Mutating an antibody Fv against a bacterial DUF5615 protein

The starting design was an antibody Fv set against a bacterial DUF5615 domain-containing protein. No binding measurements enter this account; every structure and outcome was computed.

Target: MKILLDMNLSPSWVSTLRDGGHQATHWSSVGDASAPDTEIMQWARDHEHVVFTHDLDYGALLYATNASAPSVIQIRGEELRPQFIGDLVMSAIRKASVDLLAGALVTIDPHKMRISTLPLGRKG

Starting design: VH: EVQLVQSGAEVKKPGSSVKVSCKASGGTFSKYAISWVRQAPGQGLEWMGVIIQILGTTDYAQKFQGRVTITADESTSTAYMELSSLRSEDTAVYYCARGVDFLEPESILYWGQGTLVTVSS VL: NFMLTQPHSVSESPGKTVTISCTRSSGNIDNDYVQWYQQRPGSAPTTVIYRDDERPSGVPDRFSGSIDSSSNSASLTISGLKTEDEADYYCQSSERSRGIIVFGGGTKLTVL

Computed backbone of the complex, before any changes:
């Protein structure tokens, strides 16, 4: 799976994701460190990457634009370092791989993973 | 520091409406869910509805559908709950409450101080 | 809609441990988070547990939450009971797909 990490996650995630069999790119190697989230999302869409982030703004943009892509993996906990949550994230990607390839927002909490199919809609 | 400050107590007649305000401080107001919960005297907590301003969505408990309207004003960081066609059984303390974030509205972290609404003839 | 059932009251002595149960009537309790709220007399509720077992900042670690999937229930456990823990306790869960939030009926904790 092609994964783009935003600036809010450590570049050390790249090696962790690659060891898990994924193609991983950190935004610091792609573009301006101050790039808006919309630019990062557009790049991910154009290059068929899943965005990996801690930033709530990506989910908000998916809602506001009613977008079918990019897929987003959102961490919602305080611990962000791969040595502590790496296995949790790898397990979530495996379980949600079909959804992530088709278009999804996947939220990862300490005890739960939640999958929302894109485009995001009203709960109901 | 997150604070939710509600408008003061109100006395209303049956058939009228009440509008309770909830001003939030701390953090970006539009990125959080604001729920309204009431508690009649000597009773438990009863969920009324939720607004998530960044998503432009509201959800209401079926019991209140058609009588409750929840709104928000981001420029003042204030949510409102309006309950119409008041009856004596609507006498309660009304709470606003803030969730973790817009992706997890169900996990309430912060509560307002409550607003007593008394409905009497 | 589903219901959350709590015992009406529980009591225990200072320094002891109490557990308050919260049983979900339909749907799998594992699918949605359970929260716990403390309400002292005349006060607004405060959150003591969210996301099943996480404590907000300022909540003592003697408060803990757990889930029992086999009984479709959640529990709030308070160890080292203090007289200040005397309050009403509510569990709460949801049906996220429908935007529904449900509170349990509440449990009065008496510390004797």
């Amino acid at each position: 799976m092609k994964i783009l990490l935003d600036m809010n996650l450590s570049p050390s995630w790249v090696s962790t994701l690659r060891d898990g069999g994924h193609q991983a790119t950190h935004w610091s190697s792609v573009g301006d460190a101050s790039a808006p989230d919309t630019e990062i999302m557009q790049w991910a869409r154009d290059h068929e990457h899943v965005v990996f982030t801690h930033d709530l703004d990506y989910g908000a943009l998916l809602y506001a634009t009613n977008a079918s892509a990019p897929s987003v993996i959102q961490i919602r906990g305080e611990e962000l370092r791969p040595q502590f949550i790496g296995d949790l994230v790898m397990s979530a990607i495996r379980k949600a791989s079909v959804d992530l390839l088709a278009g999804a927002l996947v939220t990862i909490d300490p005890h739960k993973m939640r999958i929302s199919t894109l485009p995001l809609g009203r709960k109901g | 520091e997150v604070q939710l400050v509600q408008s003061g107590a109100e006395v209303k007649k049956p058939g009228s409406s009440v509008k309770v305000s909830c001003k939030a401080s701390g953090g970006t107001f539009s990125k959080y869910a604001i729920s309204w919960v009431r508690q009649a005297p000597g009773q438990g907590l009863e969920w009324m509805g939720v607004i998530i301003q960044i998503l432009g969505t509201t959800d209401y408990a079926q019991k209140f559908q058609g009588r409750v309207t929840i709104t928000a004003d981001e420029s003042t960081s204030t949510a409102y709950m309006e309950l119409s066609s008041l009856r004596s059984e609507d006498t309660a303390v009304y709470y606003c409450a803030r969730g973790v974030d817009f992706l997890e509205p169900e996990s309430i972290l912060y509560w307002g101080q409550g607003t007593l609404v008394t409905v009497s003839s | 809609n589903f219901m959350l059932t709590q015992p009406h009251s529980v009591s225990e002595s200072p320094g002891k441990t109490v557990t308050i149960s919260c049983t979900r009537s339909s749907g799998n309790i594992d699918n949605d988070y359970v929260q716990w709220y403390q309400q002292r007399p005349g006060s607004a509720p405060t959150t003591v547990i969210y996301r099943d077992d996480e404590r907000p900042s300022g909540v003592p670690d003697r408060f803990s939450g757990s889930i029992d999937s086999s009984s479709n229930s959640a529990s709030l456990t308070i160890s080292g009971l203090k007289t200040e823990d005397e309050a009403d306790y509510y569990c709460q869960s949801s049906e996220r797909s429908r935007g529904i939030i449900v509170f349990g009926g509440g449990t009065k904790l008496t510390v004797l």

Numbering is sequential along each chain. Binder residues are marked heavy or light, and unmarked residues are the target's.

In CDR-H3, heavy F102 and heavy L103 lay against a nonpolar patch around L56, while CDR-H2 covered A60 and Y63. Heavy D101 and heavy E104 formed salt bridges with R76, and heavy E106 with R114. Light Y33 hydrogen-bonded to D109. Each round mutated the baseline, the best design up to that point.

Round 1. Heavy L55A with light N31S/R96F had a favorable predicted effect on binding and became the baseline. Light R96 had placed a positive charge beside R114; phenylalanine kept the packing and may have relieved repulsion. Heavy A55 still touched Y63, now joined by heavy I54, and light S31 only grazed K112, as the asparagine had. Light R51 lost its salt bridge with D109. No single mutation could be credited.

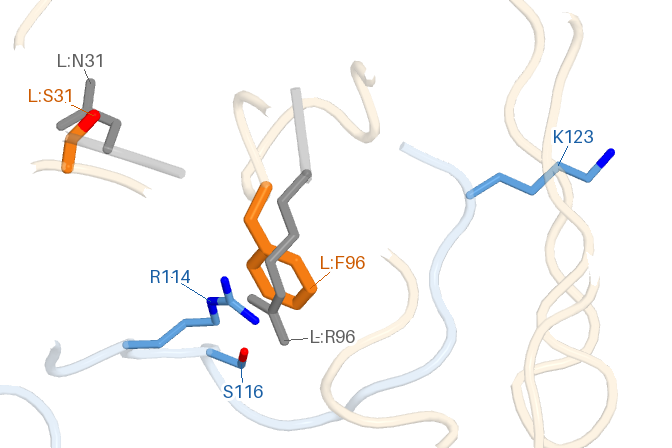
Light R96F/N31S near target R114, S116 and K123, with old side chains gray, new ones orange and target residues blue. Dashes in these pictures mark polar contacts in a single prediction; only those that persist from model to model count as bonds in the text.

Round 2. Heavy A55Y/L103D with light D52N, compared with the baseline, left a large predicted advantage to the baseline. The variant could not be placed reliably. Heavy L103 had rested against L56 and Q74, where burying a charge would probably be costly, and light D52 had paired with K112.

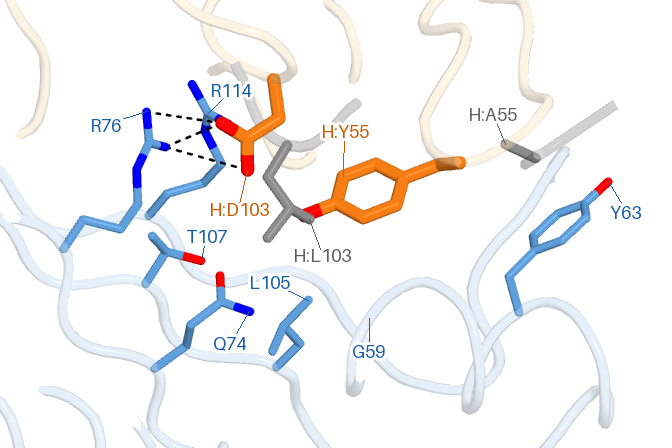
Heavy L103D/A55Y near target Y63, Q74, R76 and L105.

Round 3. According to the structural model, heavy E104W with light D32E/Y33K greatly decreased binding. No dependable pose emerged. The mutations removed an acid paired with R76 and the ring lying on D109 and K112, and lengthened an acid facing R114. The new lysine may also have been repelled by K112.

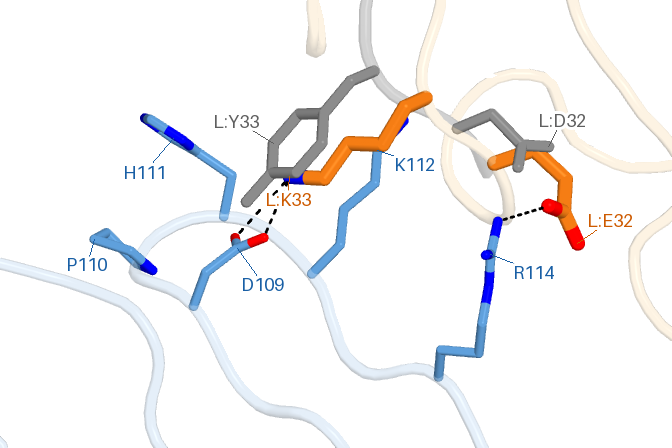
Light Y33K/D32E near target D109, K112 and R114.

Round 4. With heavy F102M/L103W and light D30W in place, the binder was predicted to bind far worse. Its position became uncertain. Heavy F102 had spanned L56, G59, A60 and Y63, and a flexible methionine beside a bulky tryptophan perhaps fitted that helical surface poorly. Light D30 had made a backbone hydrogen bond to K112.

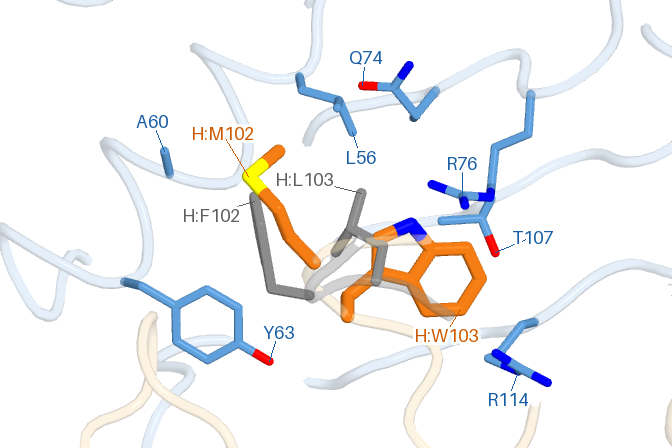
Heavy L103W/F102M, laid onto the baseline pose, near target L56, A60, Y63 and Q74.

Round 5. The variant carrying heavy L103E/E106D and light D53Q was modelled as binding less tightly than the baseline. Heavy E103 gained a hydrogen bond to Q74 and a salt bridge with R76 but left L56, so the polar gains may not have repaid the lost nonpolar contact. Light Q53 touched H111 without the former hydrogen bond, while heavy D106 stayed paired with R114.

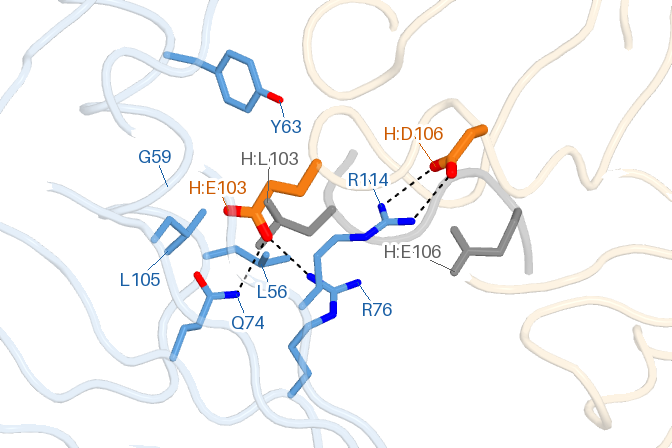
Heavy L103E/E106D near target L56, Q74, R76 and R114.

Round 6. If heavy K31R/T57K/E106D were made, the prediction ran, binding would probably improve, and this variant became the baseline. Heavy R31 kept the salt bridge with D57, and heavy D106 the one with R114, whereas heavy K57 gave up the threonine's contact with R122. Better salt-bridge geometry was possible, but the contacts did not explain the gain.

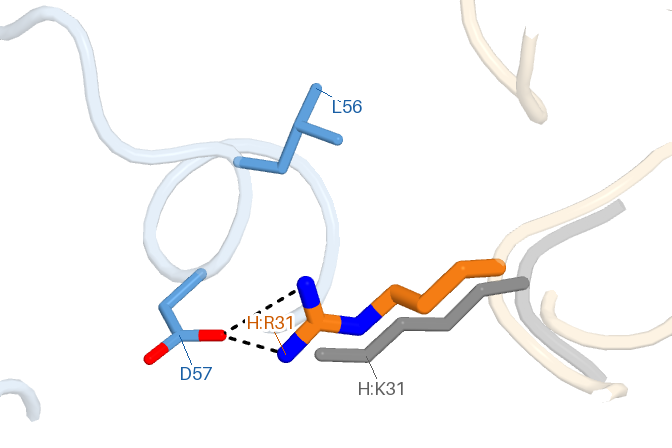
Heavy K31R near target L56 and D57.

Round 7. Heavy R31K/E104D with light F96S had a strongly unfavorable computed effect. Heavy K31 still paired with D57. The shorter heavy D104, however, switched from R76 to R114, and heavy D106 lost its own bridge there. Light S96 only brushed R114, and light Y33 no longer lay against it. Conserving charge was apparently insufficient when reach and packing changed.

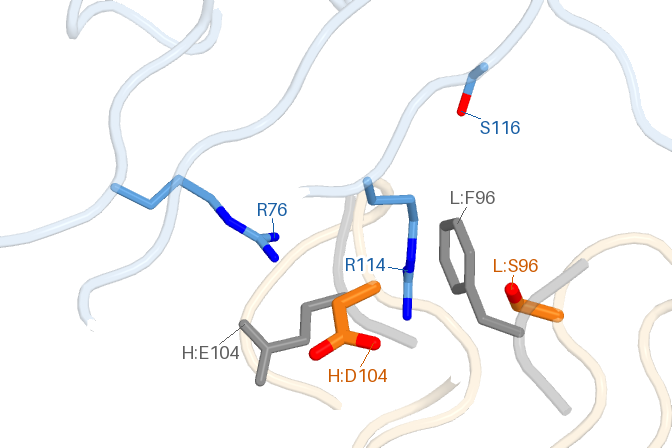
Heavy E104D and light F96S near target R76, R114 and S116.

Round 8. Between heavy L103S/D106Y with light Y33E and the baseline, the predicted advantage lay firmly with the baseline. No convincing complex formed in the model. The variant lacked the leucine on L56, an acid at R114 and the tyrosine bonded to D109, whose negative charge might repel the new glutamate.

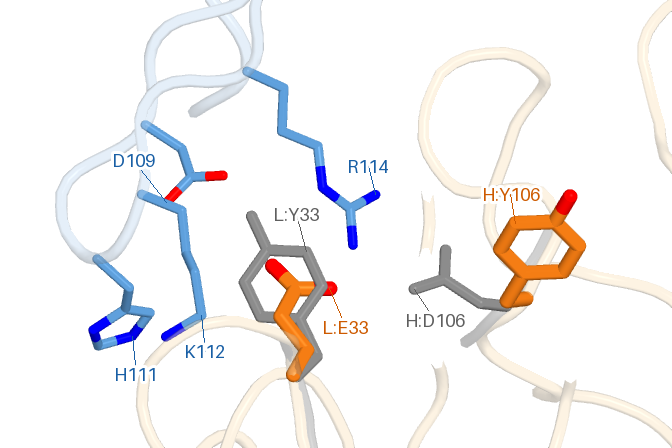
Light Y33E and heavy D106Y, laid onto the baseline pose, near target D109, K112 and R114.

Round 9. In the structural model, heavy D101E with light D32S sharply decreased binding. The pose was unresolved. Heavy D101 had both touched L56 and paired with R76, an arrangement that an extra methylene could upset. Removing the charge of light D32, a partner of R114, was an equally possible cause.

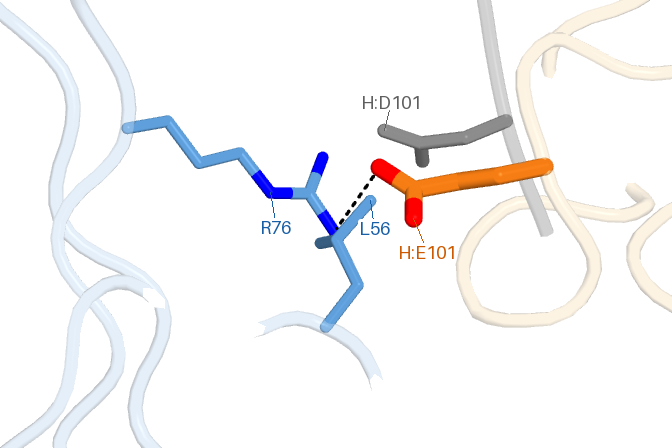
Heavy D101E near target L56 and R76.

Round 10. With heavy R31A/D101S in place, the binder was expected to bind much worse. It had no trustworthy placement. Small neutral side chains could not replace the salt bridges to D57 and R76, which probably helped position the heavy chain around L56.

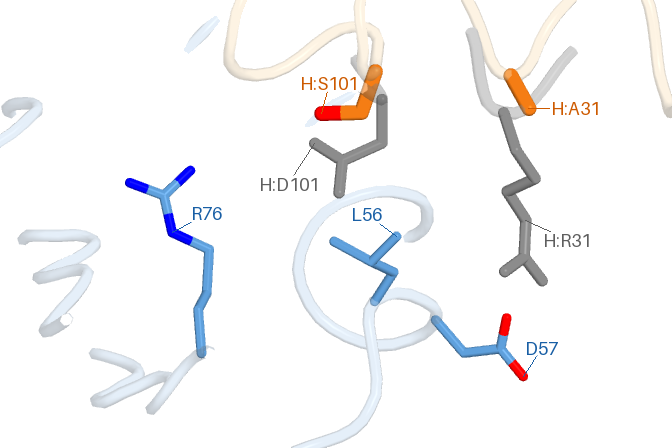
Heavy D101S/R31A near target L56, D57 and R76.

Round 11. The variant with heavy F102T and light D53L/F96Y was predicted to bind far less tightly than the baseline. Heavy T102 scarcely reached L56 and A60, where the ring had packed broadly, and light L53 lost the hydrogen bond to H111. Light Y96 added contacts with Y63 and S116, but these seemingly could not compensate.

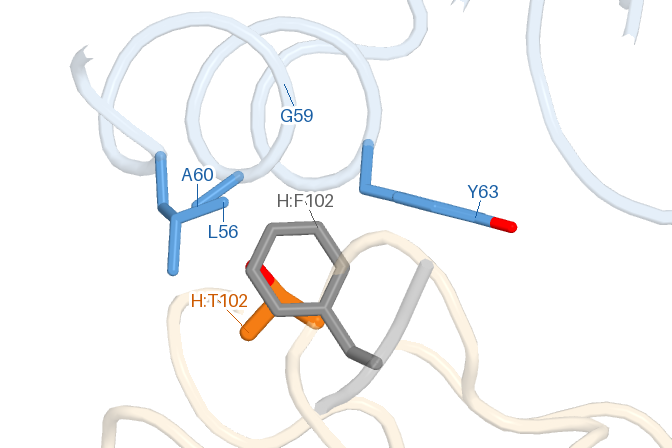
Heavy F102T near target L56, G59, A60 and Y63.

Round 12. Were heavy A55M and light Y33S/R51L made, binding was predicted to be severely compromised. The model gave no reliable arrangement. Leucine removed the positive charge of light R51 near R76, but any benefit may have been outweighed by losing the light Y33 ring from D109, K112 and R114, or by changed packing at Y63.

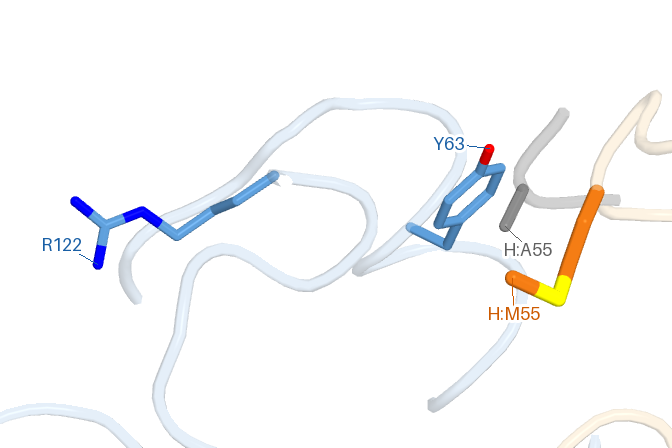
Heavy A55M near target Y63 and R122.

Round 13. Light Y33W/D52N had an unfavorable predicted effect. Tryptophan still lay against K112 and R114 but, lacking the tyrosine hydroxyl, made no hydrogen bond to D109. Light N52 lost the salt bridge with K112. The pose shifted, bringing CDR-H2 onto A64 and taking heavy D101 off L56.

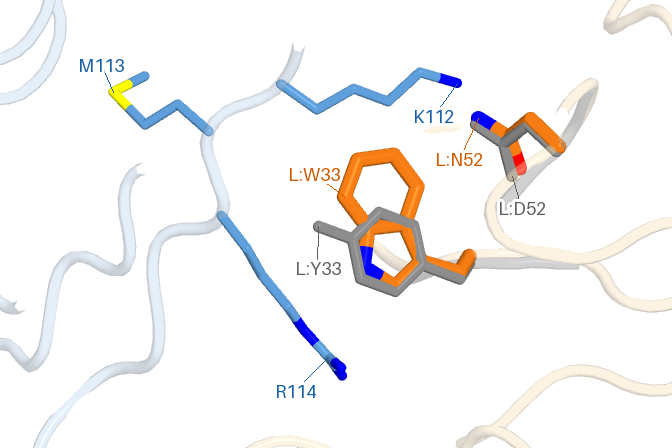
Light Y33W/D52N near target K112, M113 and R114, with the old binder laid onto the new pose.

Round 14. Heavy F102Y with light D52N was roughly tied with the baseline in predicted binding and was not carried forward. Heavy Y102 preserved most of the aromatic packing and hydrogen-bonded to the backbone of L56 and A60, while light N52 again lost K112. Either that salt bridge mattered little, implicating the tryptophan in round 13, or the new bonds offset its loss.

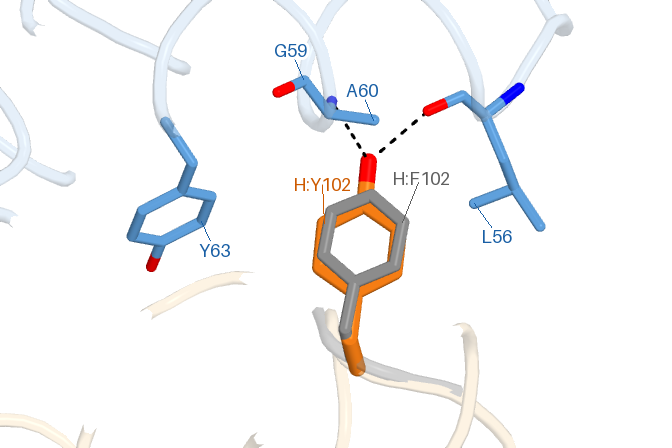
Heavy F102Y near target L56, G59, A60 and Y63.

Round 15. According to the model, heavy D101L with light R51Q/D53H greatly decreased binding. No credible pose remained. Leucine could not pair with R76, and the aspartate that had bonded to H111 was gone. As in round 12, neutralizing light R51 did not rescue the combination.

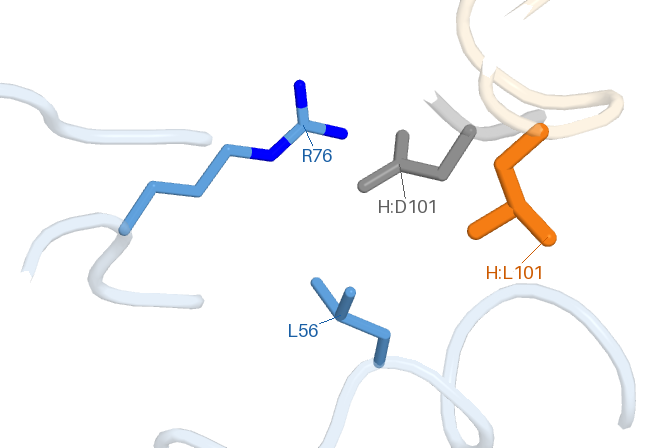
Heavy D101L near target L56 and R76.

Round 16. With heavy S107T and light D30G in place, the binder was predicted to bind better and became the baseline. Light G30 kept the backbone hydrogen bond to K112, and heavy T107, like the serine, made no lasting target contact. Heavy I52 newly touched Y63 and heavy L103 reached R76, suggesting an indirect effect through loop shape.

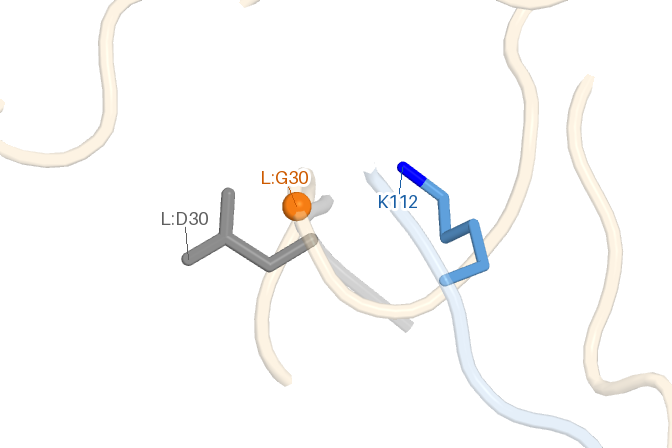
Light D30G near target K112.

Round 17. The light R51W/S94W/F96W variant was computed to bind far less tightly than the baseline. Its placement was doubtful. Light R51 had sat near R76, light S94 had skimmed R114, and light F96 had packed against it. Tryptophan can stack on arginine, but this much bulk probably crowded the interface.

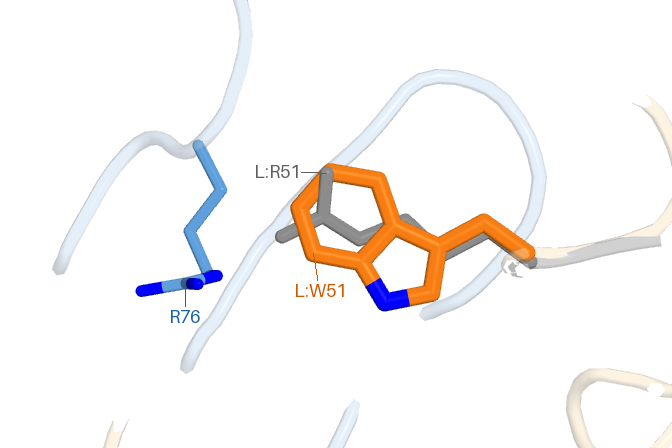
Light R51W, laid onto the baseline pose, near target R76.

The best design came from round 16 and carried heavy K31R/L55A/T57K/E106D/S107T and light D30G/N31S/R96F. It was predicted to bind far better than the start, with moderate confidence in the modelled interface.

Final design: VH: EVQLVQSGAEVKKPGSSVKVSCKASGGTFSRYAISWVRQAPGQGLEWMGVIIQIAGKTDYAQKFQGRVTITADESTSTAYMELSSLRSEDTAVYYCARGVDFLEPDTILYWGQGTLVTVSS VL: NFMLTQPHSVSESPGKTVTISCTRSSGNIGSDYVQWYQQRPGSAPTTVIYRDDERPSGVPDRFSGSIDSSSNSASLTISGLKTEDEADYYCQSSEFSRGIIVFGGGTKLTVL

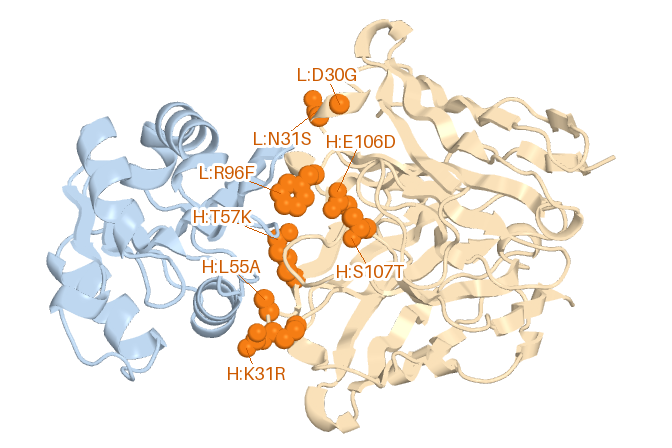
The final complex, with the target pale blue, the binder pale orange and side chains that differ from the start as orange spheres.

The predictions favored a nonpolar core bordered by complementary charges. The core was an aromatic ring at heavy 102, phenylalanine or possibly tyrosine, and leucine at heavy 103, together covering the patch around L56. Around it, heavy D101 and heavy E104 met R76, acids at heavy 106 and light 32 met R114, and a basic residue at heavy 31 met D57. Light Y33 combined packing with a hydrogen bond to D109, and light F96 gave R114 an uncharged aromatic neighbor.

Because mutations always came in groups, these preferences remained inferences. On balance, the predictions favored modest changes around the core, and disfavored polar replacements for heavy L103, loss of the ring at heavy 102, substitution of light Y33 or the acids facing R76, and several added tryptophans at once.